Q: A lysine on one of the target's helices lies among the binder's aromatic rings. The target is a putative endonuclease from Bacteroidota, possibly a single domain of it, and the binder is an 88-residue minibinder.

Target: MSSYNFYTYILTNKSKRVLYTGITNNLERRLYEHYTGADQPNSFTHKYQCYYLIWFERYQHVQQAIDREKEIKGWLRKKKVGLIGETNPDWRFLNEDIVEWPPSK

Starting binder: MTREELIELIKAGKKKALEVLKDNLEKEGINAKILKVYGYIDKYEEGIYMFGFVAIYEDENGNIEFNFNPDYVLLDEEDAEFILSLIQ

Folding the sequences together gives this model.
């Protein structure tokens, strides 16, 4: 079961003005990496401090997650806002549901 | 990929990202001022990196918005490092 976990997700910054769409096979690890910047100091998410999770969806097969991520990534903001509002109308930061947040040592 | 292919990827990707944004804005009837288009590298998984483009635009209300080109390329670490050296 866990070997077939692929996630498409949306991050935002603290002010909720920047929306970044990503994909991963390990959401806990990826949230940690976005927060610390250890994986890529020049990444978009590090540059814009965009590490608050506001939406995600799990898939069993990687191609499903890739296809969804490409679709969402190309949307203008209005469509992303609509998608987020379907499951997270309060735009609550979901990080603590997934991983200890903020990450500690 | 060869270094020449990677350089062409940067040039073509920037042009394509601009075209995609303009098409999307036209479809939605949004009059916007395009401010910047730039490339980025993000980790996809261990040893595999995503290279794509993002456009920044200002809408009619003055809001700053980000639009990602849905077409991106997966690169190994060596190719990603070369791209990073060029897109700074």
């Amino acid at each position: 079961m866990s070997s077939y976990n692929f996630y498409t997700y949306i991050l935002t910054n603290k002010s909720k003005r920047v929306l970044y769409t990503g994909i991963t096979n390990n959401l806990e690890r990826r949230l940690y990496e976005h927060y610390t910047g250890a994986d890529q100091p020049n990444s978009f998410t590090h540059k814009y401090q965009c590490y608050y999770l506001i939406w995600f969806e799990r898939y069993q097969h990687v191609q499903q997650a890739i296809d969804r991520e490409k679709e969402i990534k190309g949307w203008l903001r209005k469509k992303k806002v609509g998608l987020i509002g379907e499951t997270n109308p309060d735009w609550r930061f979901l990080n603590e549901d997934i991983v200890e947040w903020p990450p500690s040592k | 990929m060869t270094r020449e292919e990677l350089i062409e990827l940067i040039k073509a990707g920037k042009k394509k990202a601009l075209e995609v944004l303009k098409d999307n804005l036209e479809k939605e009837g949004i009059n916007a001022k395009i401010l910047k288009v730039y490339g980025y590298i993000d980790k996809y998984e261990e040893g595999i990196y995503m290279f794509g483009f993002v456009a920044i635009y200002e809408d009619e209300n003055g809001n700053i918005e980000f639009n990602f080109n849905p077409d991106y390329v997966l690169l190994d670490e060596e190719d990603a490092e070369f791209i990073l050296s060029l897109i700074q």

How do the two fit together?

A: Every structure and binding outcome here comes from computational prediction, not measurement. That lysine is target K73, and binder F68 and Y72 rest against it. The binder's strands also cover target Y20, F44 and Y48, while its first helix and third strand meet the target loop containing G74, W75 and L76. Each round modifies the template, meaning the best design so far.

Q: What happens with F to Q at position 68?

A: Binder F68, on the third strand, lies against target Y20, F44 and K73. The modelled interaction holds about level, and the template keeps F68. Glutamine loses F44, still touches Y20 and K73, and hydrogen-bonds to the backbone of target T21. That bond may make up for the lost packing.

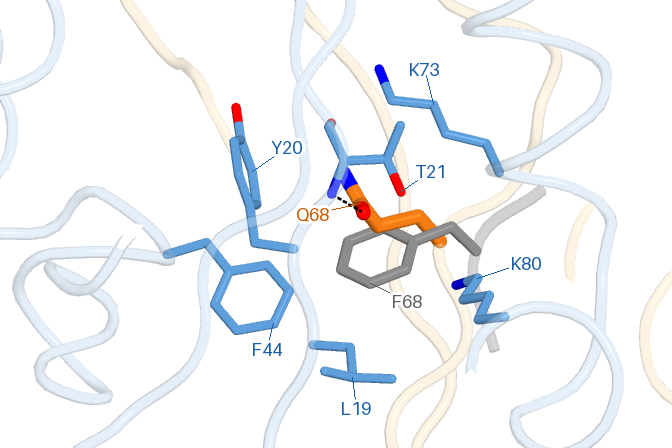
F to Q at position 68 near target Y20, T21, F44 and K73, with the old side chain gray, the new one orange and target residues blue. Dashes in these pictures mark polar contacts in a single prediction; the text counts only contacts that most of the models share.

Q: And N to L at position 63?

A: Binder N63, on the same strand, only grazes target R17. With leucine the modelled interaction gets weaker, and no reliable pose emerges. So marginal a contact does not explain the loss.

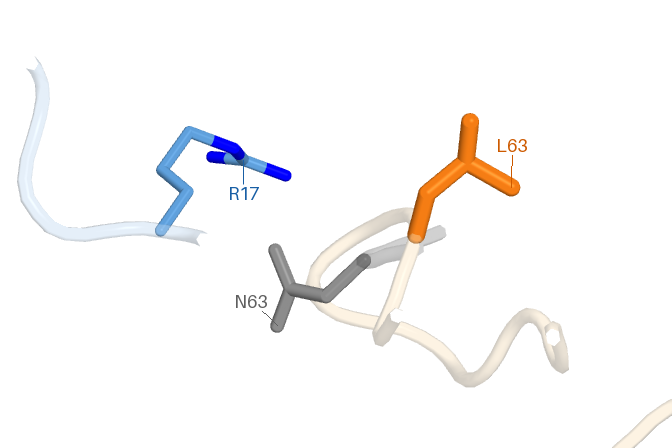
N to L at position 63, laid onto the earlier design's pose beside target R17.

Q: What about K to A at position 43?

A: Binder K43, on the first strand, forms a salt bridge with target E33, touches D39, sits near the like-charged R29 and makes a backbone hydrogen bond with R30. The modelled interaction is essentially unchanged, so lysine stays. Alanine retains only the backbone bond, suggesting that the lysine side chain brings little net benefit.

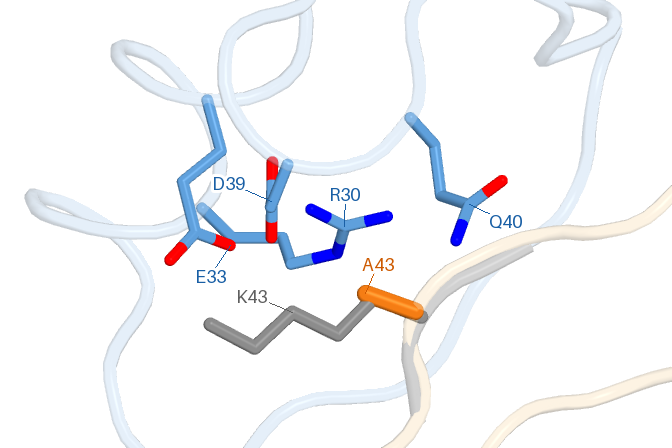
K to A at position 43, with target R30, E33, D39 and Q40.

Q: How does P to H at position 70 fare?

A: Binder P70 sits in a loop against target K70 and G74. The modelled interaction gets weaker, and the binder cannot be placed with confidence. Proline's compact ring and restricted backbone may suit this close approach better than histidine does.

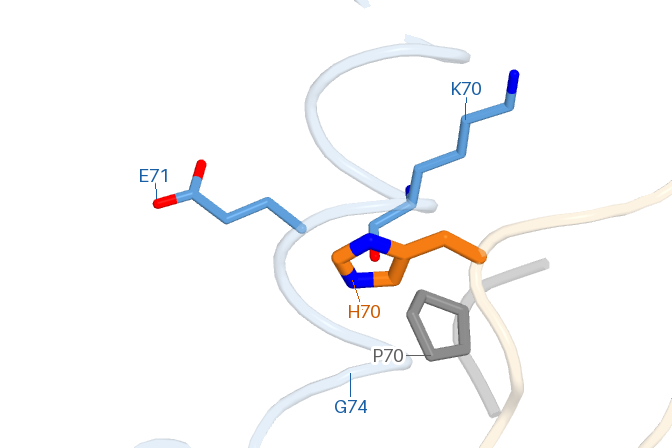
P to H at position 70, with target K70, E71 and G74.

Q: What does N to E at position 67 do?

A: Binder N67, on the third strand, hydrogen-bonds to the backbone of target G74 and W75 and touches L76. This substitution makes the modelled interaction weaker, leaving the pose uncertain. Glutamate is longer and cannot donate hydrogen bonds as an amide does, which probably matters beside exposed backbone.

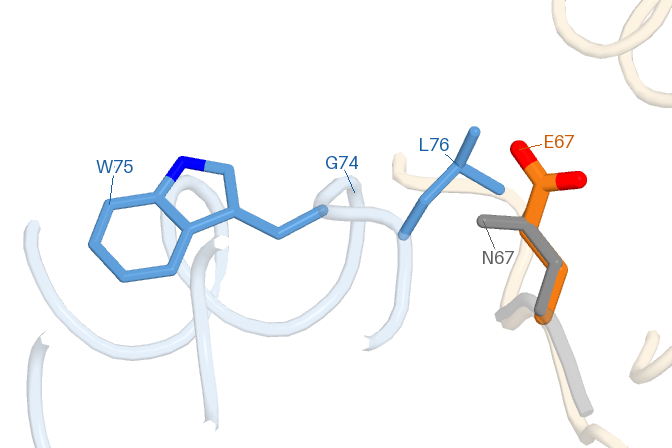
N to E at position 67, with target G74, W75 and L76.

Q: And G to S at position 52?

A: Binder G52, on the second strand, has no consistent contact with the target. The modelled interaction gets stronger, and S52 joins the template. Serine has no consistent contact either, and binder Y72 loses its packing against target K73, so the contacts do not explain the gain. Replacing a flexible glycine might steady the strand.

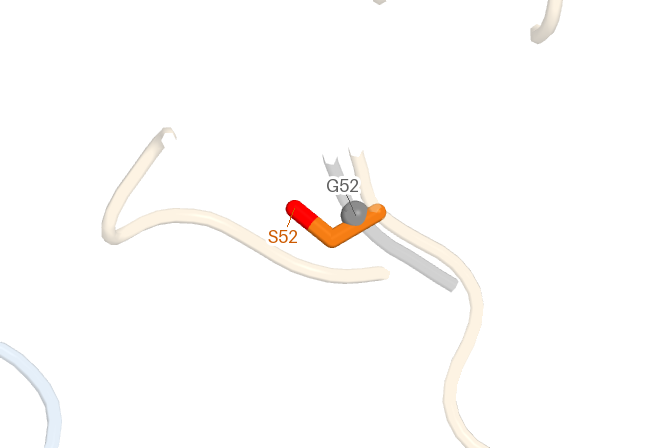
G to S at position 52, with no target residue close enough to draw.

Q: What about L to F at position 21 together with F to V at position 68?

A: Binder L21, in the first helix, brushes target L76, while F68 meets target Y20, F44 and K73. The modelled interaction gets much weaker, with no dependable pose. Valine may reach too little of that surface, or phenylalanine may crowd the helix, but this round cannot separate the two.

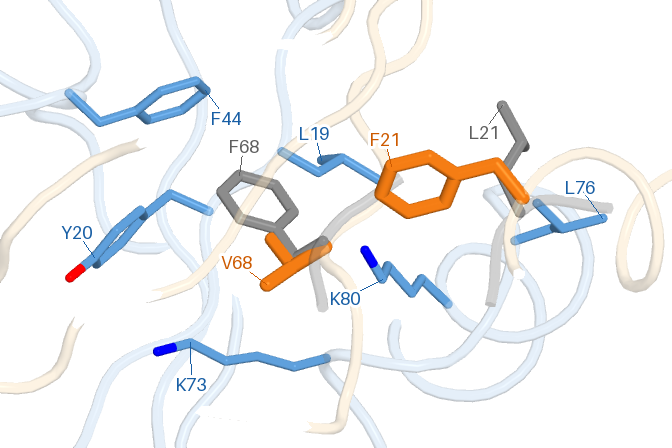
F to V at position 68 and L to F at position 21, with target Y20, F44, K73 and L76.

Q: What comes of M to E at position 50?

A: Binder M50, on the second strand, makes only glancing contact with target Y20 and K73. Here the modelled interaction gets much stronger, and the template takes E50 alongside S52. Glutamate forms a salt bridge with K73, and binder Y72 settles against that lysine again. The attraction apparently outweighs the like charge of nearby target E69.

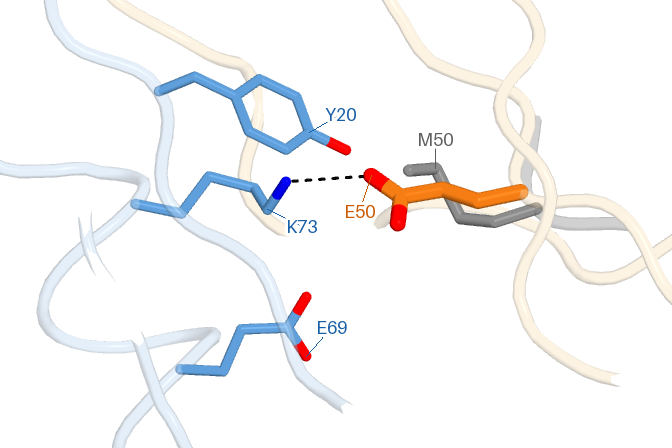
M to E at position 50, with target Y20, E69 and K73.

Q: And E to Q at position 50?

A: Binder E50 pairs with target K73 and lies near E69. The modelled interaction becomes much weaker, so glutamate stays. Glutamine hydrogen-bonds to K73, but the salt bridge is gone, as is binder Y72's packing on that lysine. Since the two side chains have similar shapes, the negative charge is probably what counts.

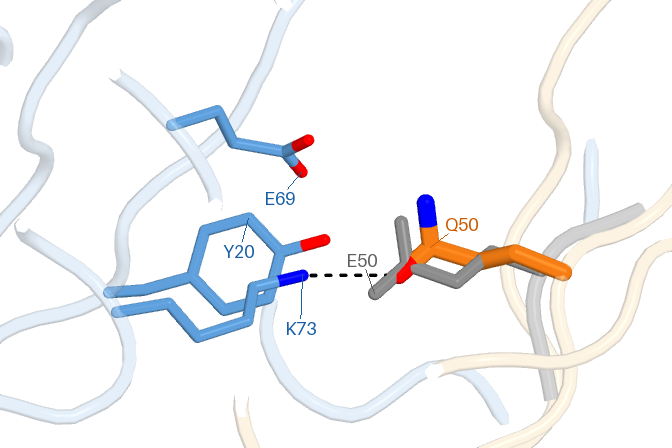
E to Q at position 50, with target Y20, E69 and K73.

Q: How about Y to N at position 72?

A: Binder Y72, in a loop, hydrogen-bonds to target E69 and lies across E69, K70 and K73. The result is a much weaker modelled interaction. Asparagine merely skims K73, and seems too short to replace a ring that covers these long side chains.

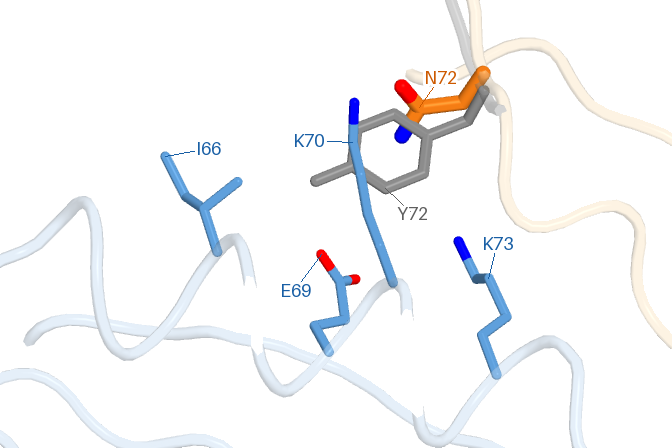
Y to N at position 72, with target I66, E69, K70 and K73.

Q: What happens with P to W at position 70?

A: Binder P70 still rests on target K70 and G74. With tryptophan, the modelled interaction gets much weaker. It keeps K70 but loses G74, and binder D42 loses its salt bridge to target R30, although new backbone hydrogen bonds reach target Q40. As with histidine, extra bulk or a looser loop may be responsible.

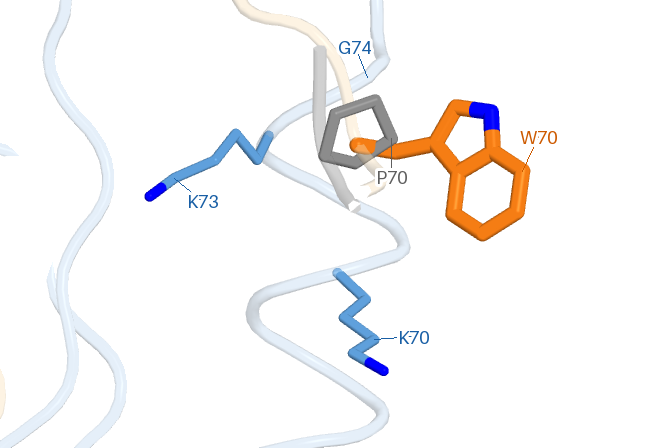
P to W at position 70, with target K70, K73 and G74.

Q: What of K to M at position 43 plus F to Y at position 68?

A: Binder K43 contacts target R30, E33 and D39, and F68 contacts target Y20, F44 and K73. Together the substitutions make the modelled interaction much weaker, and the pose is unreliable. Alanine's tolerance at position 43 casts suspicion on tyrosine's added hydroxyl, but neither substitution is tested alone.

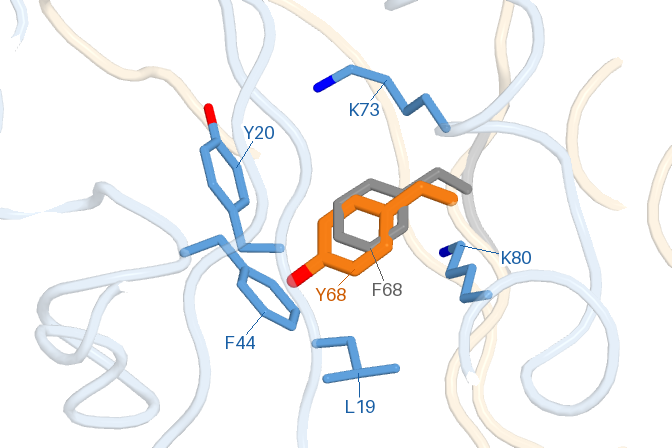
F to Y at position 68, laid onto the earlier design's pose near target Y20, F44 and K73.

Q: And N to V at position 67?

A: In this template, binder N67 leans on target L76. The modelled interaction gets much weaker. Valine scarcely reaches target G74 and L76. Taken with the glutamate result, this suggests that the target loop prefers a small, neutral amide here.

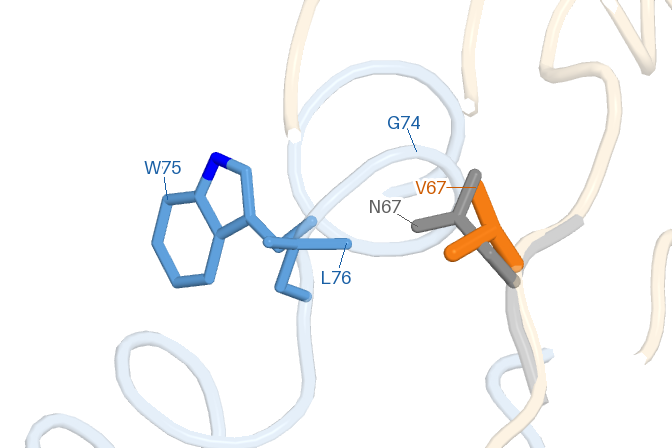
N to V at position 67, with target G74, W75 and L76.

Q: What does N to Y at position 24 do?

A: Binder N24, in the first helix, hydrogen-bonds to the backbone of target G74 and touches L76. A much weaker modelled interaction follows, without a trustworthy pose. Tyrosine is probably too large to reproduce that short-range bond.

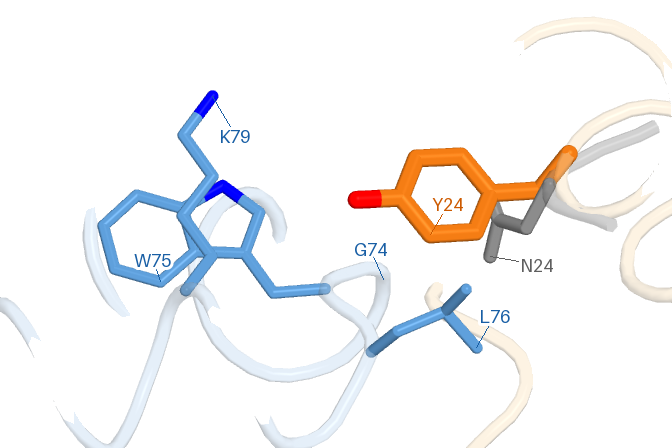
N to Y at position 24, with target G74, W75, L76 and K79.

Q: How does N to E at position 69 fare?

A: Binder N69, in a loop, only brushes target K73. The modelled interaction gets much weaker. Glutamate finds no steady partner, and binder Y72 loses its packing on K73, though binder Y40 gains a hydrogen bond to it. The contacts give no clear explanation, but the loop's shape may depend on asparagine.

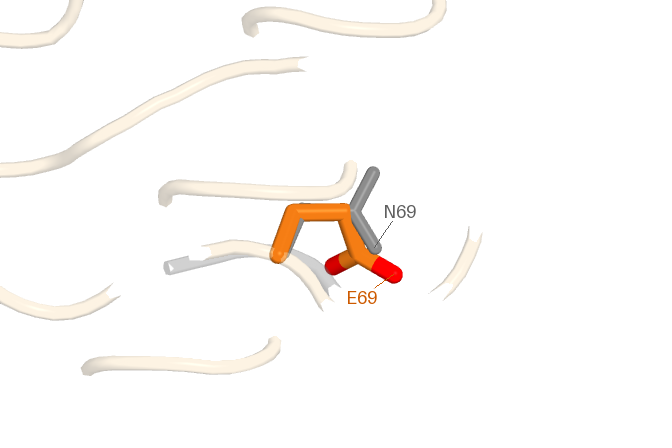
N to E at position 69, with no target residue close enough to draw.

Q: What about V to I at position 37 with F to E at position 68?

A: Binder V37, on the first strand, has no steady target contact, while F68 lies against target Y20, F44 and K73. The modelled interaction comes out much weaker. Yet glutamate forms salt bridges with target K73 and K80 and hydrogen-bonds to T21, while losing F44. Glutamine loses F44 without evident harm, so burying a charge may be the cost, though isoleucine could also contribute.

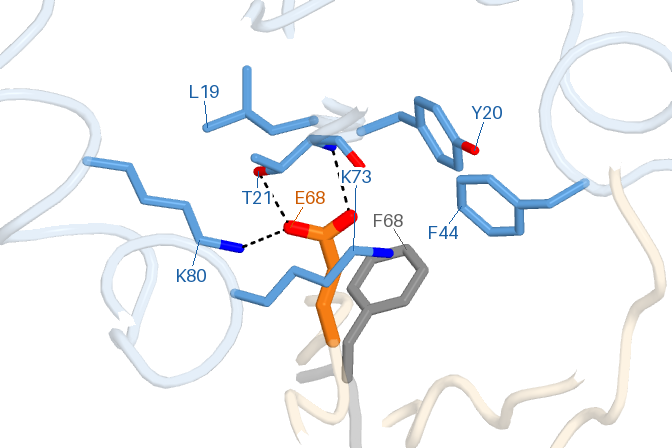
F to E at position 68, with target Y20, T21, F44, K73 and K80.

Q: And I to E at position 56 with D to S at position 76?

A: Binder I56, on the second strand, grazes target Y48, and binder D76, on the fourth, has no lasting target contact. The modelled interaction gets stronger, and both substitutions enter the template. Neither new residue adds a contact. Elsewhere, binder Y38 regains a hydrogen bond to target Y48 while leaving F44 and K47, and binder E65 returns to target R77. The effect may be indirect, and neither substitution can take sole credit.

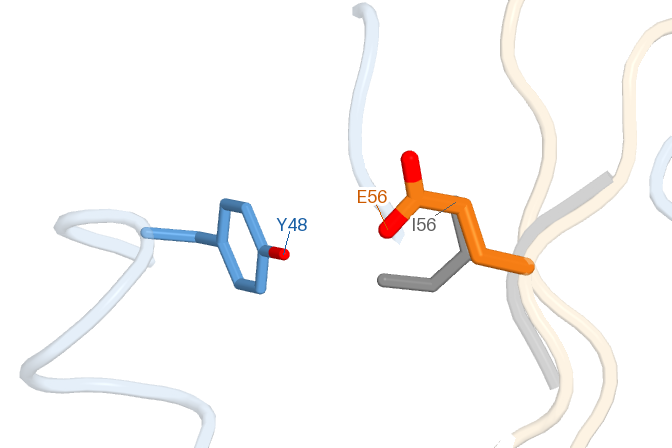
I to E at position 56, with target Y48.

Q: What comes of F to E at position 66 with Y to K at position 72?

A: Binder F66, on the third strand, nestles among target V18, F44 and Y48, while Y72 covers target E69, K70 and K73. The modelled interaction gets much weaker, and the pose shifts. Glutamate touches target Y20 and F44, and lysine hardly reaches target I66. Losing either ring's packing could be costly, but their shares are unknown.

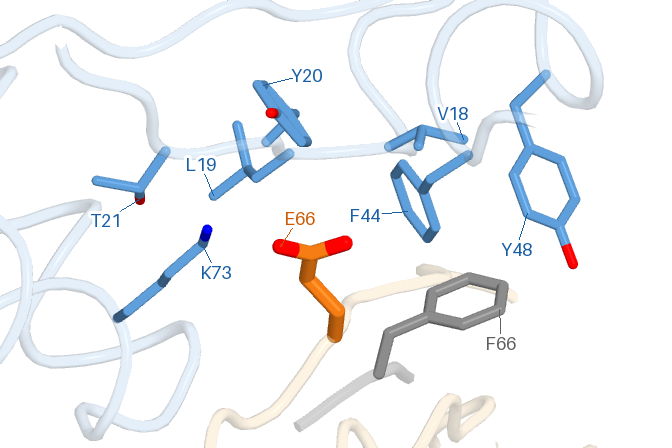
F to E at position 66, with target V18, Y20, F44 and Y48.

Q: Which design is best overall?

A: It carries M to E at position 50, G to S at position 52, I to E at position 56 and D to S at position 76. Its modelled interaction is much stronger than the starting binder's, and its interface is predicted with confidence.

Final binder: MTREELIELIKAGKKKALEVLKDNLEKEGINAKILKVYGYIDKYEEGIYEFSFVAEYEDENGNIEFNFNPDYVLLSEEDAEFILSLIQ

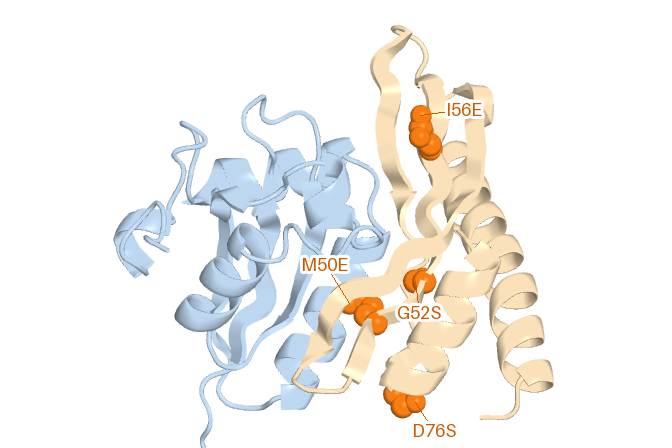
The final complex, with the target pale blue, the binder pale orange and side chains that differ from the start as orange spheres.

Q: What does this target want from a binder?

A: The predictions favor a negative charge at binder position 50, paired with target K73, and tyrosine at 72 lying across that same lysine. Placement matters, since glutamate at 67 or 69 makes the modelled interaction weaker.

Around target G74, W75 and L76, they favor compact binder residues: asparagines at 24 and 67 that can bond to backbone, and proline at 70. Binder F66 and F68 cover the target's aromatic patch, although glutamine is tolerated at 68 and position 66 is never tested alone. Serine at binder position 52 and the pairing of E56 with S76 also help, perhaps indirectly.

They disfavor bulky rings at binder positions 24 and 70, a neutral side chain at 50, leucine at 63, valine at 67 and a short side chain at 72.